# Fitting an antibody to a DUF2007 protein

How can one binding surface satisfy oily side chains, opposite charges and exposed backbone at once? This site on a DUF2007 domain-containing protein from a Gemmatimonadota bacterium presents them all, and polar groups covered by a binder need partners to replace water.

Target: MANTRIVAHFPNRHEGELAKGFLARAEIDAALLADDAGGAEAGLTFVNPARLMVREEDEARARAVLTDAGYESELVSSTGP

Starting antibody Fv: VH: QVQLVQSGAEVKKPGSSVKVSCKASGGVFAVFAISWVRQAPGQGLEWMGWIQSMLGLENYAQKFQGRVIITADESSNTAYMELNSLKSEDTAVYYCAKARYFIIRGSGYIRLTHFDIWGQGTMVTVSS VL: DIVLTQTPLSLPVSLGDQASISCRSSQSLLYSNGVNYLHWYLQKPGQSPKLLIYKASNRASGVPDRFSGSGSGTDFTLKISRVEAEDLGVYFCSQSYDPDAYTFGAGTKLELK

The predicted pose of the binder on its target:
């Protein structure tokens, strides 16, 4: 996505896909960027490597949806308007 | 802004049932947790149960287990609370409220926190 | 179920007074994440409850800064630094620590002397 914003981080793809599902119900296009090197490499995902991204114009609405869906603690800081 | 608008007041006889509606406007209904709370005249607040429709989750206060059914219709952005086998003690104002929640890691379940938006309330009077 | 005991049940005030309302829980509301799951609501006459304070000390959107919440574990306090006419009504504390039984205090009626 051109002009995308990372709105949330997750420790793995599974948790990120659930959050992406909430955005899908809000009709917000989202992409999940995750290092899914497989189960054998699971120890390499200690740092919240799954990144949930939305279009810039959807960022505020996506943050509101994710907050309502209980993901407030997974949200990343906004970089500005 | 999110708003919750409830159906109108009802007068019921003992032994009957009541179904109160709660229509949401604003926000994304599918991601809301809708909680039901009642208040008998001149008394405090009593939680009855909640539903989160996207996740297919619901929970009921033990006191109401078996008598209350909470449902949601995503196509109309409406939650419903049905209370069966009414008694005079069920006379109360019934509120729906949008609850904030978080997902309990590793459990597939949620925990509500606070109720940030409330409906206007629906008076249900149960009398002979 | 977690019992929340509010004191006083009735609090007569004059406008401009400082007011203080206590909520005591029968068990700790401090969750493993360091958050106290204790909330305050105001119900004005003839209205539905409205969120005032969440997670012990956070003011809800639009709530004036004369309202403050404090406390942890089992003992919590709501303070109003200068009571105004629109502050009159019944104040309820509520806990969400127990996911199977969300309970409320009995309420404190803030009323004019």
């Amino acid at each position: 996505m051109a002009n995308t914003r990372i709105v949330a981080h997750f420790p793995n793809r599974h948790e990120g896909e659930l959050a992406k599902g909430f955005l899908a119900r809000a009709e917000i296009d989202a992409a999940l960027l995750a290092d899914d090197a497989g189960g054998a490499e699971a120890g390499l995902t200690f740092v919240n490597p799954a990144r949930l991204m939305v279009r810039e114009e959807d960022e505020a609405r996506a943050r509101a949806v994710l907050t309502d869906a209980g993901y407030e603690s997974e949200l990343v800081s906004s970089t500005g308007p | 802004q999110v708003q919750l608008v409830q159906s109108g007041a009802e007068v019921k006889k003992p032994g009957s049932s009541v179904k109160v509606s709660c229509k949401a406007s604003g926000g994304v209904f599918a991601v809301f947790a809708i909680s039901w709370v009642r208040q008998a005249p001149g008394q405090g607040l009593e939680w009855m149960g909640w539903i989160q429709s996207m996740l297919g989750l619901e929970n009921y206060a033990q006191k109401f287990q078996g008598r209350v059914i909470i449902t949601a219709d995503e196509s109309s952005n409406t939650a419903y609370m049905e209370l069966n086998s009414l008694k005079s003690e069920d006379t109360a104002v019934y509120y729906c409220a949008k609850a904030r929640y978080f997902i309990i890691r590793g459990s597939g379940y949620i925990r509500l926190t606070h109720f940030d938006i409330w409906g206007q309330g629906t008076m249900v009077t149960v009398s002979s | 179920d977690i019992v929340l005991t509010q004191t006083p049940l009735s609090l007569p005030v004059s406008l401009g007074d400082q007011a203080s309302i206590s909520c005591r829980s029968s068990q700790s509301l401090l969750y493993s994440n360091g958050v106290n799951y204790l909330h305050w609501y105001l119900q004005k006459p003839g209205q539905s409850p409205k969120l005032l304070i969440y997670k012990a000390s956070n003011r809800a959107s639009g709530v004036p800064d004369r309202f403050s919440g404090s406390g942890s574990g089992t003992d919590f306090t709501l303070k109003i630094s200068r009571v105004e006419a629109e502050d009159l009504g019944v104040y309820f504390c509520s806990q969400s620590y127990d996911p199977d039984a969300y309970t409320f205090g009995a309420g404190t009626k803030l009323e004019l002397k």

Numbering is sequential along each chain. All structures and binding effects here are computed, not measured.

Initially, heavy-chain Val31, Met54 and Leu55 gather around target Phe22, while heavy-chain Lys98 and Arg100 pair with target Asp68. Each trial modifies the template, the best design so far, and is judged against it.

## Trial 1: heavy-chain Leu55→Ala

What happens when this CDR-H2 side chain shrinks?

Prediction: The variant is predicted to bind more weakly. Leucine rests against target Phe22, and alanine probably cannot reach as far, though the variant's position is uncertain.

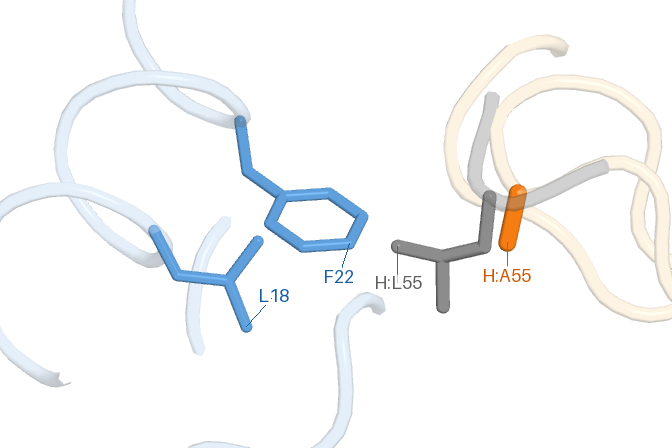
Heavy-chain Leu55→Ala near target Leu18 and Phe22, with the old side chain gray, the new orange and target residues blue. The close-ups each come from a single predicted structure, whose polar contacts are dashed; the text follows the consensus of the predictions, so the two can differ.

## Trial 2: heavy-chain Ser53→Pro and Met54→Ile, light-chain Asn36→Ser

How do changes to CDR-H2 and CDR-L1 combine?

Prediction: Weaker binding is expected. Only Met54 has steady contacts beforehand, with target Gly21, Phe22 and Arg25. Branched isoleucine may fit less well, or proline may bend the loop, but no reliable placement emerges to distinguish them.

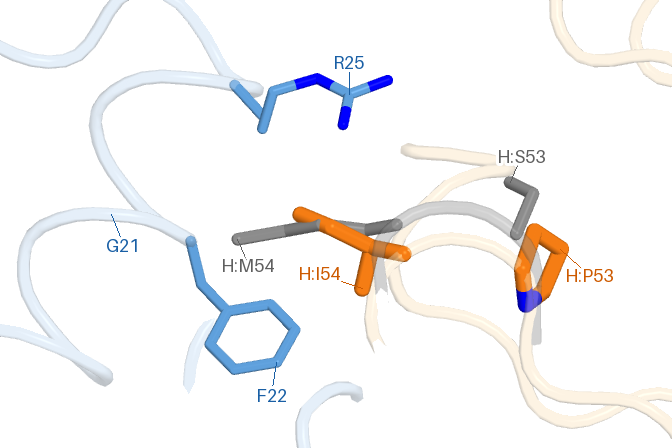
Heavy-chain Met54→Ile and Ser53→Pro near target Gly21, Phe22 and Arg25.

## Trial 3: heavy-chain Val31→Arg, Met54→Ile and Tyr101→Ser

What follows from altering every heavy-chain CDR?

Prediction: This design is predicted to bind far more weakly. Val31 ordinarily touches target Phe22, and Tyr101 covers target Asp68 through Gly70. Adding charge and removing a ring plausibly disturbs both patches, although the new contacts are unknown.

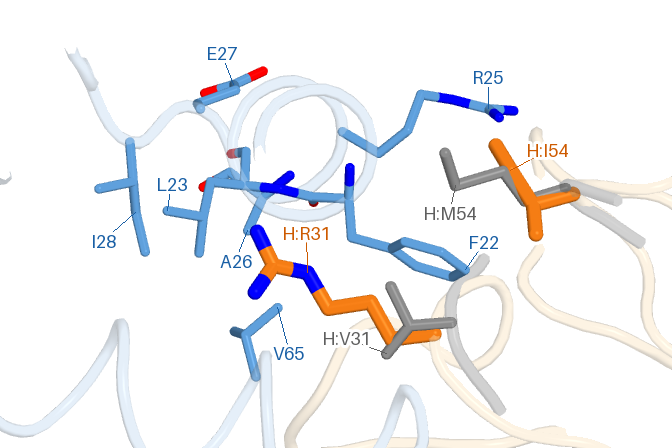
Heavy-chain Val31→Arg and Met54→Ile, laid onto the template's pose, near target Phe22, Arg25 and Ala26.

## Trial 4: heavy-chain Ala30→Gln, Met54→Gln and Tyr101→Ile

How do two amides and an aliphatic side chain fare?

Prediction: Modelled binding is much weaker. Ala30 and Met54 lie against target Arg25, where polar glutamines may make poorer packing partners. Tyr101 also loses its ring, and without a dependable model the causes remain entangled.

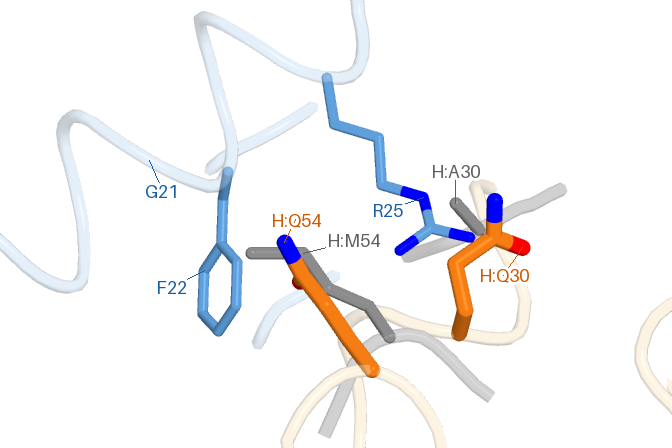
Heavy-chain Met54→Gln and Ala30→Gln near target Gly21, Phe22 and Arg25.

## Trial 5: heavy-chain Tyr101→Glu and Phe102→Leu

What does replacing these CDR-H3 rings do?

Prediction: The pair is predicted to bind far more weakly. Phe102 only grazes target Gly70, whereas Tyr101 lies against target Asp68, which could repel glutamate. The variant's placement is too uncertain to confirm this.

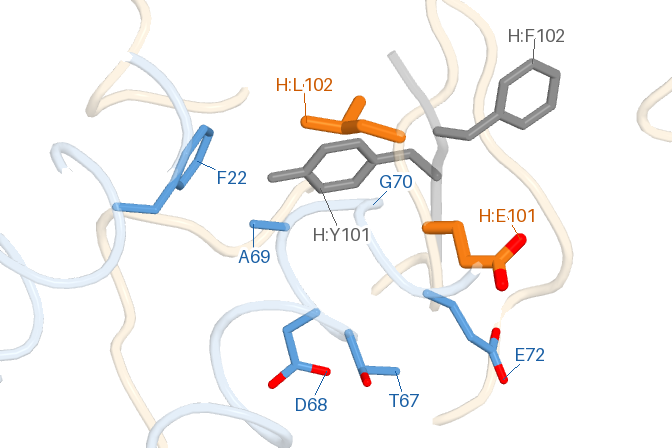
Heavy-chain Tyr101→Glu and Phe102→Leu, laid onto the template's pose, near target Asp68, Ala69 and Gly70.

## Trial 6: heavy-chain Leu57→Glu and Ile103→Arg

What if CDR-H2 and CDR-H3 each acquire a charge?

Prediction: Computed binding is about the same, and the template stands. Arg103 keeps isoleucine's packing against target Tyr71 and adds a hydrogen bond to it. Position 57 has no lasting contact either way. An extra hydrogen bond need not bring a net gain.

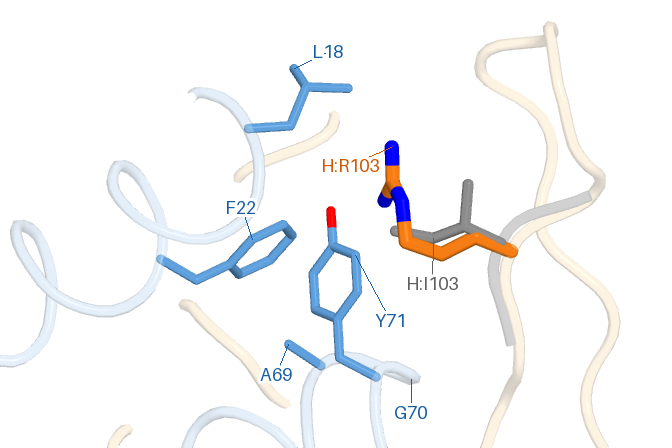
Heavy-chain Ile103→Arg near target Ala69, Gly70 and Tyr71.

## Trial 7: heavy-chain Val31→Gln, Leu55→Tyr and Tyr101→His

How does the site respond to more polar side chains?

Prediction: The antibody is expected to bind much more weakly. Val31 and Leu55 supply nonpolar contact with target Phe22, which their replacements may disrupt, while histidine offers target Ala69 and Gly70 a smaller ring. Where this variant sits is unresolved.

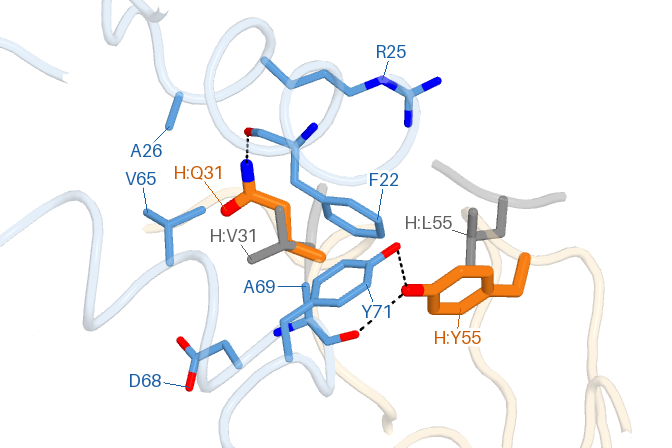
Heavy-chain Val31→Gln and Leu55→Tyr near target Phe22, Arg25 and Ala26.

## Trial 8: heavy-chain Arg100→Gly

What does removing this CDR-H3 side chain do?

Prediction: It leaves a design predicted to bind more weakly, with no trustworthy pose. Glycine cannot reproduce the salt bridge to target Asp68. It also loosens the backbone, so the cost may involve loop shape as well as charge.

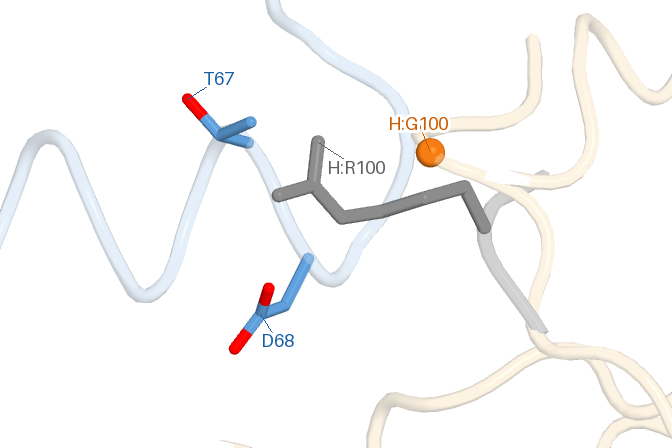
Heavy-chain Arg100→Gly near target Thr67 and Asp68.

## Trial 9: heavy-chain Leu55→Tyr

How does this tyrosine fare alone?

Prediction: The variant is predicted to bind more weakly. Tyrosine might in principle stack on target Phe22, but no convincing arrangement appears. Since alanine also loses ground, leucine's size and shape seem to suit this spot.

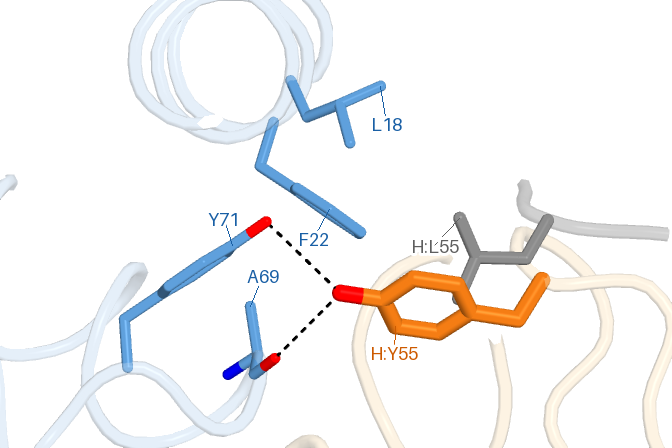
Heavy-chain Leu55→Tyr near target Leu18 and Phe22.

## Trial 10: heavy-chain Ile103→Pro

What happens when CDR-H3 receives a proline?

Prediction: Expected binding falls sharply. Isoleucine, like the arginine tried earlier, reaches target Tyr71. Proline is compact, constrains the loop and lacks a backbone NH. Any of these could matter, as its own contacts cannot be established.

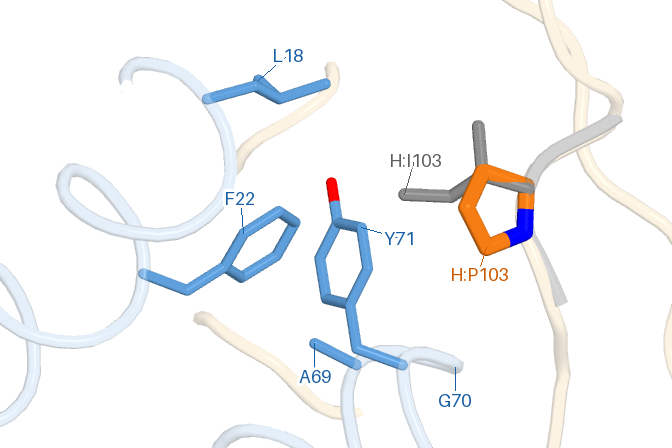
Heavy-chain Ile103→Pro near target Ala69, Gly70 and Tyr71.

## Trial 11: heavy-chain Tyr101→Arg, Phe102→Leu and Ile103→Asn

What comes of rewriting this CDR-H3 stretch?

Prediction: The result is predicted to bind more weakly. The original residues span target Asp68 through Tyr71. Arginine might complement Asp68, but less nonpolar packing may outweigh that, and the model settles on no clear arrangement.

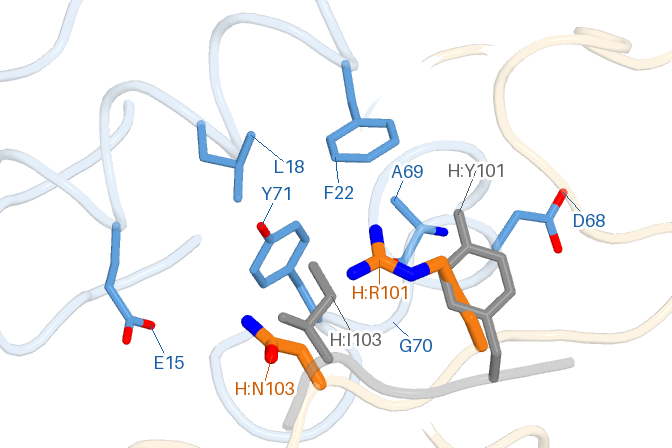
Heavy-chain Tyr101→Arg and Ile103→Asn near target Asp68, Ala69, Gly70 and Tyr71.

## Trial 12: heavy-chain Ile103→Arg and Tyr109→Gly

How does this arginine fare alongside a CDR-H3 glycine?

Prediction: The design is predicted to bind more tightly and becomes the template. Arg103 again adds a hydrogen bond while retaining packing on target Tyr71, though heavy-chain Arg100 loses its bridge to target Asp68. Position 109 makes no steady contact before or after. Glycine may let the loop adjust, but neither substitution is tested alone.

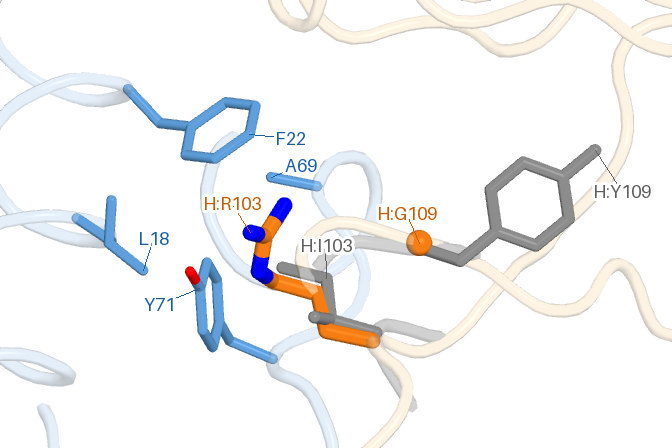
Heavy-chain Ile103→Arg and Tyr109→Gly, with target Leu18, Phe22, Ala69 and Tyr71.

## Trial 13: heavy-chain Ser53→Ala, Leu57→Glu and Ser107→Thr

What do these changes in CDR-H2 and CDR-H3 bring?

Prediction: Tighter binding is expected, and all three enter the template. None of these positions steadily touches the target, before or after, so the effect seems indirect. Heavy-chain Val28 gains contact with target Arg25, and heavy-chain Gln52 with target Phe22. Heavy-chain Arg100 regains target Asp68 as heavy-chain Lys98 releases it.

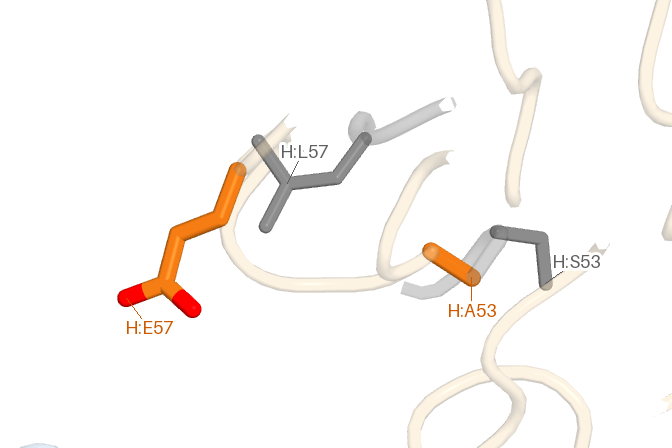
Heavy-chain Ser53→Ala and Leu57→Glu, with no target residue close enough to draw.

## Trial 14: heavy-chain Phe102→Leu and Arg103→Phe

What if the CDR-H3 ring moves along one position?

Prediction: The variant is predicted to bind far more weakly. In this template, Arg103 hydrogen-bonds to the backbones of target Ala69 and Gly70. Phe103 lacks those bonds and leans against target Leu18, Phe22 and Tyr71, while position 102 still just brushes Gly70. The added packing apparently fails to compensate, though neither substitution is isolated.

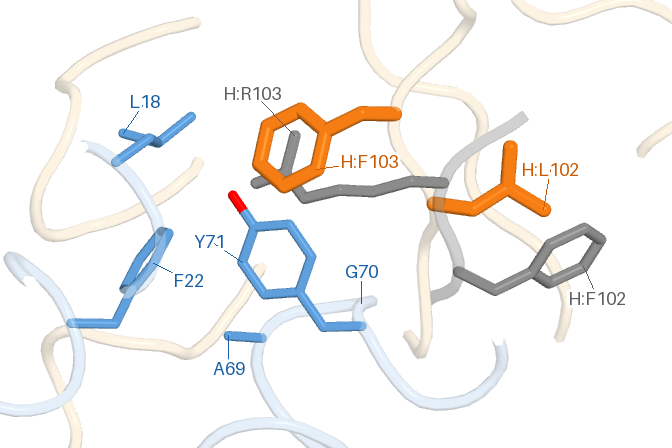
Heavy-chain Arg103→Phe and Phe102→Leu near target Leu18, Phe22, Gly70 and Tyr71.

## Trial 15: heavy-chain Ala33→Ile

What does extra bulk in CDR-H1 do?

Prediction: This design is predicted to bind more tightly, and the substitution joins the template. Neither side chain holds a contact with the target. However, heavy-chain Arg105 gains a hydrogen bond to target Asn48 and a salt bridge to target Glu74, suggesting that isoleucine helps position CDR-H3.

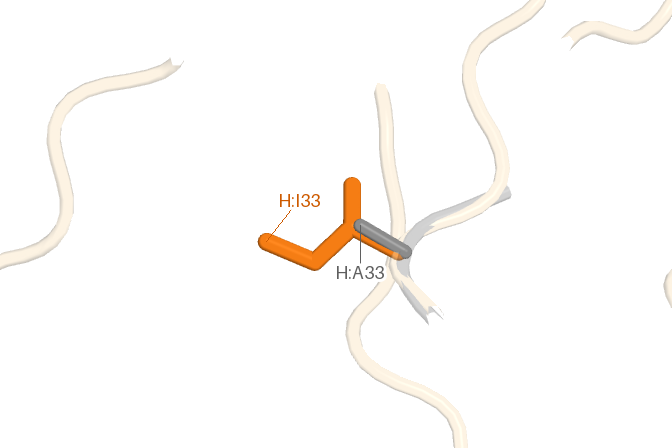
Heavy-chain Ala33→Ile, with no target residue near enough to show.

## Trial 16: heavy-chain Gln52→Arg

How does a positive charge fare in CDR-H2?

Prediction: Modelled binding is far weaker. Arginine still touches target Phe22, but heavy-chain Leu55 loses target Leu18 and Phe22, and heavy-chain Arg103 loses its bond to the target Ala69 backbone. The longer side chain seems to displace useful neighbours, at a cost that new contacts with target Asp68 and Tyr71 do not repay.

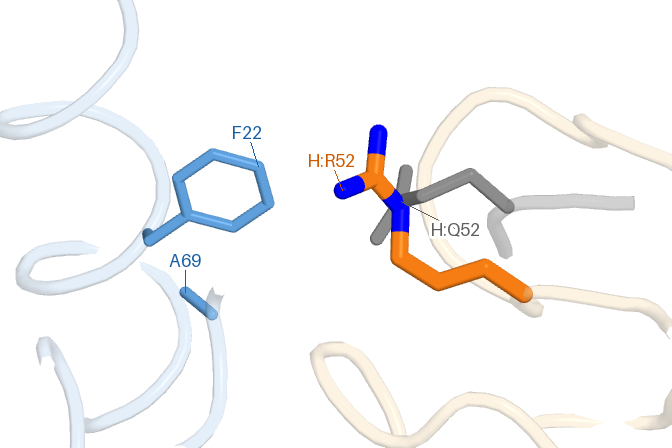
Heavy-chain Gln52→Arg near target Phe22 and Ala69.

## What this target wants

The best design comes from trial 15 and is predicted to bind far more tightly than the start. It carries heavy-chain Ala33→Ile, Ser53→Ala, Leu57→Glu, Ile103→Arg, Ser107→Thr and Tyr109→Gly.

Final antibody Fv: VH: QVQLVQSGAEVKKPGSSVKVSCKASGGVFAVFIISWVRQAPGQGLEWMGWIQAMLGEENYAQKFQGRVIITADESSNTAYMELNSLKSEDTAVYYCAKARYFRIRGTGGIRLTHFDIWGQGTMVTVSS VL: DIVLTQTPLSLPVSLGDQASISCRSSQSLLYSNGVNYLHWYLQKPGQSPKLLIYKASNRASGVPDRFSGSGSGTDFTLKISRVEAEDLGVYFCSQSYDPDAYTFGAGTKLELK

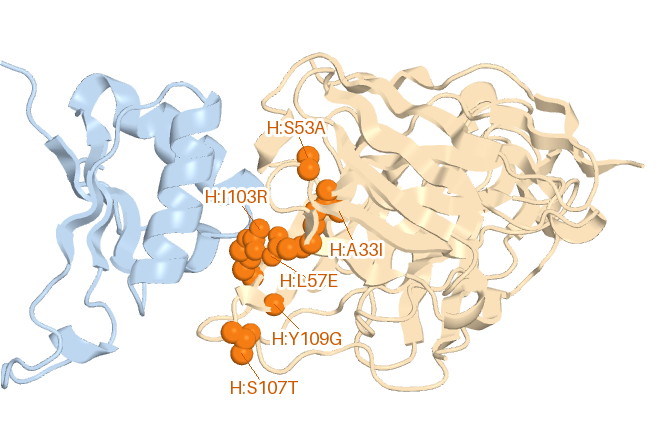
The whole final complex, target pale blue and binder pale orange, with side chains that differ from the start as orange spheres.

The predictions favor uncharged side chains around target Phe22: heavy-chain Val31, Gln52, Met54 and especially a medium-sized aliphatic residue like Leu55. Beside them, small heavy-chain Val28 and Ala30 rest on target Arg25, which pairs with heavy-chain framework Glu74.

Along target Asp68 through Tyr71, they favor heavy-chain Arg100 for charge, with Tyr101 and Arg103 combining packing and hydrogen bonds to the target backbone. Every design replacing Tyr101 fares worse, although always with other changes. Farther along, heavy-chain Arg105 reaches target Asn48 and Glu74, and the heavy-chain Gly108 backbone bonds to target Glu15. Residues outside the contact surface also count, as heavy-chain Ile33 shows.

In the heavy chain, the predictions argue against arginine at 52, alanine or tyrosine at 55, glycine at 100, proline at 103, and Leu102 paired with Phe103.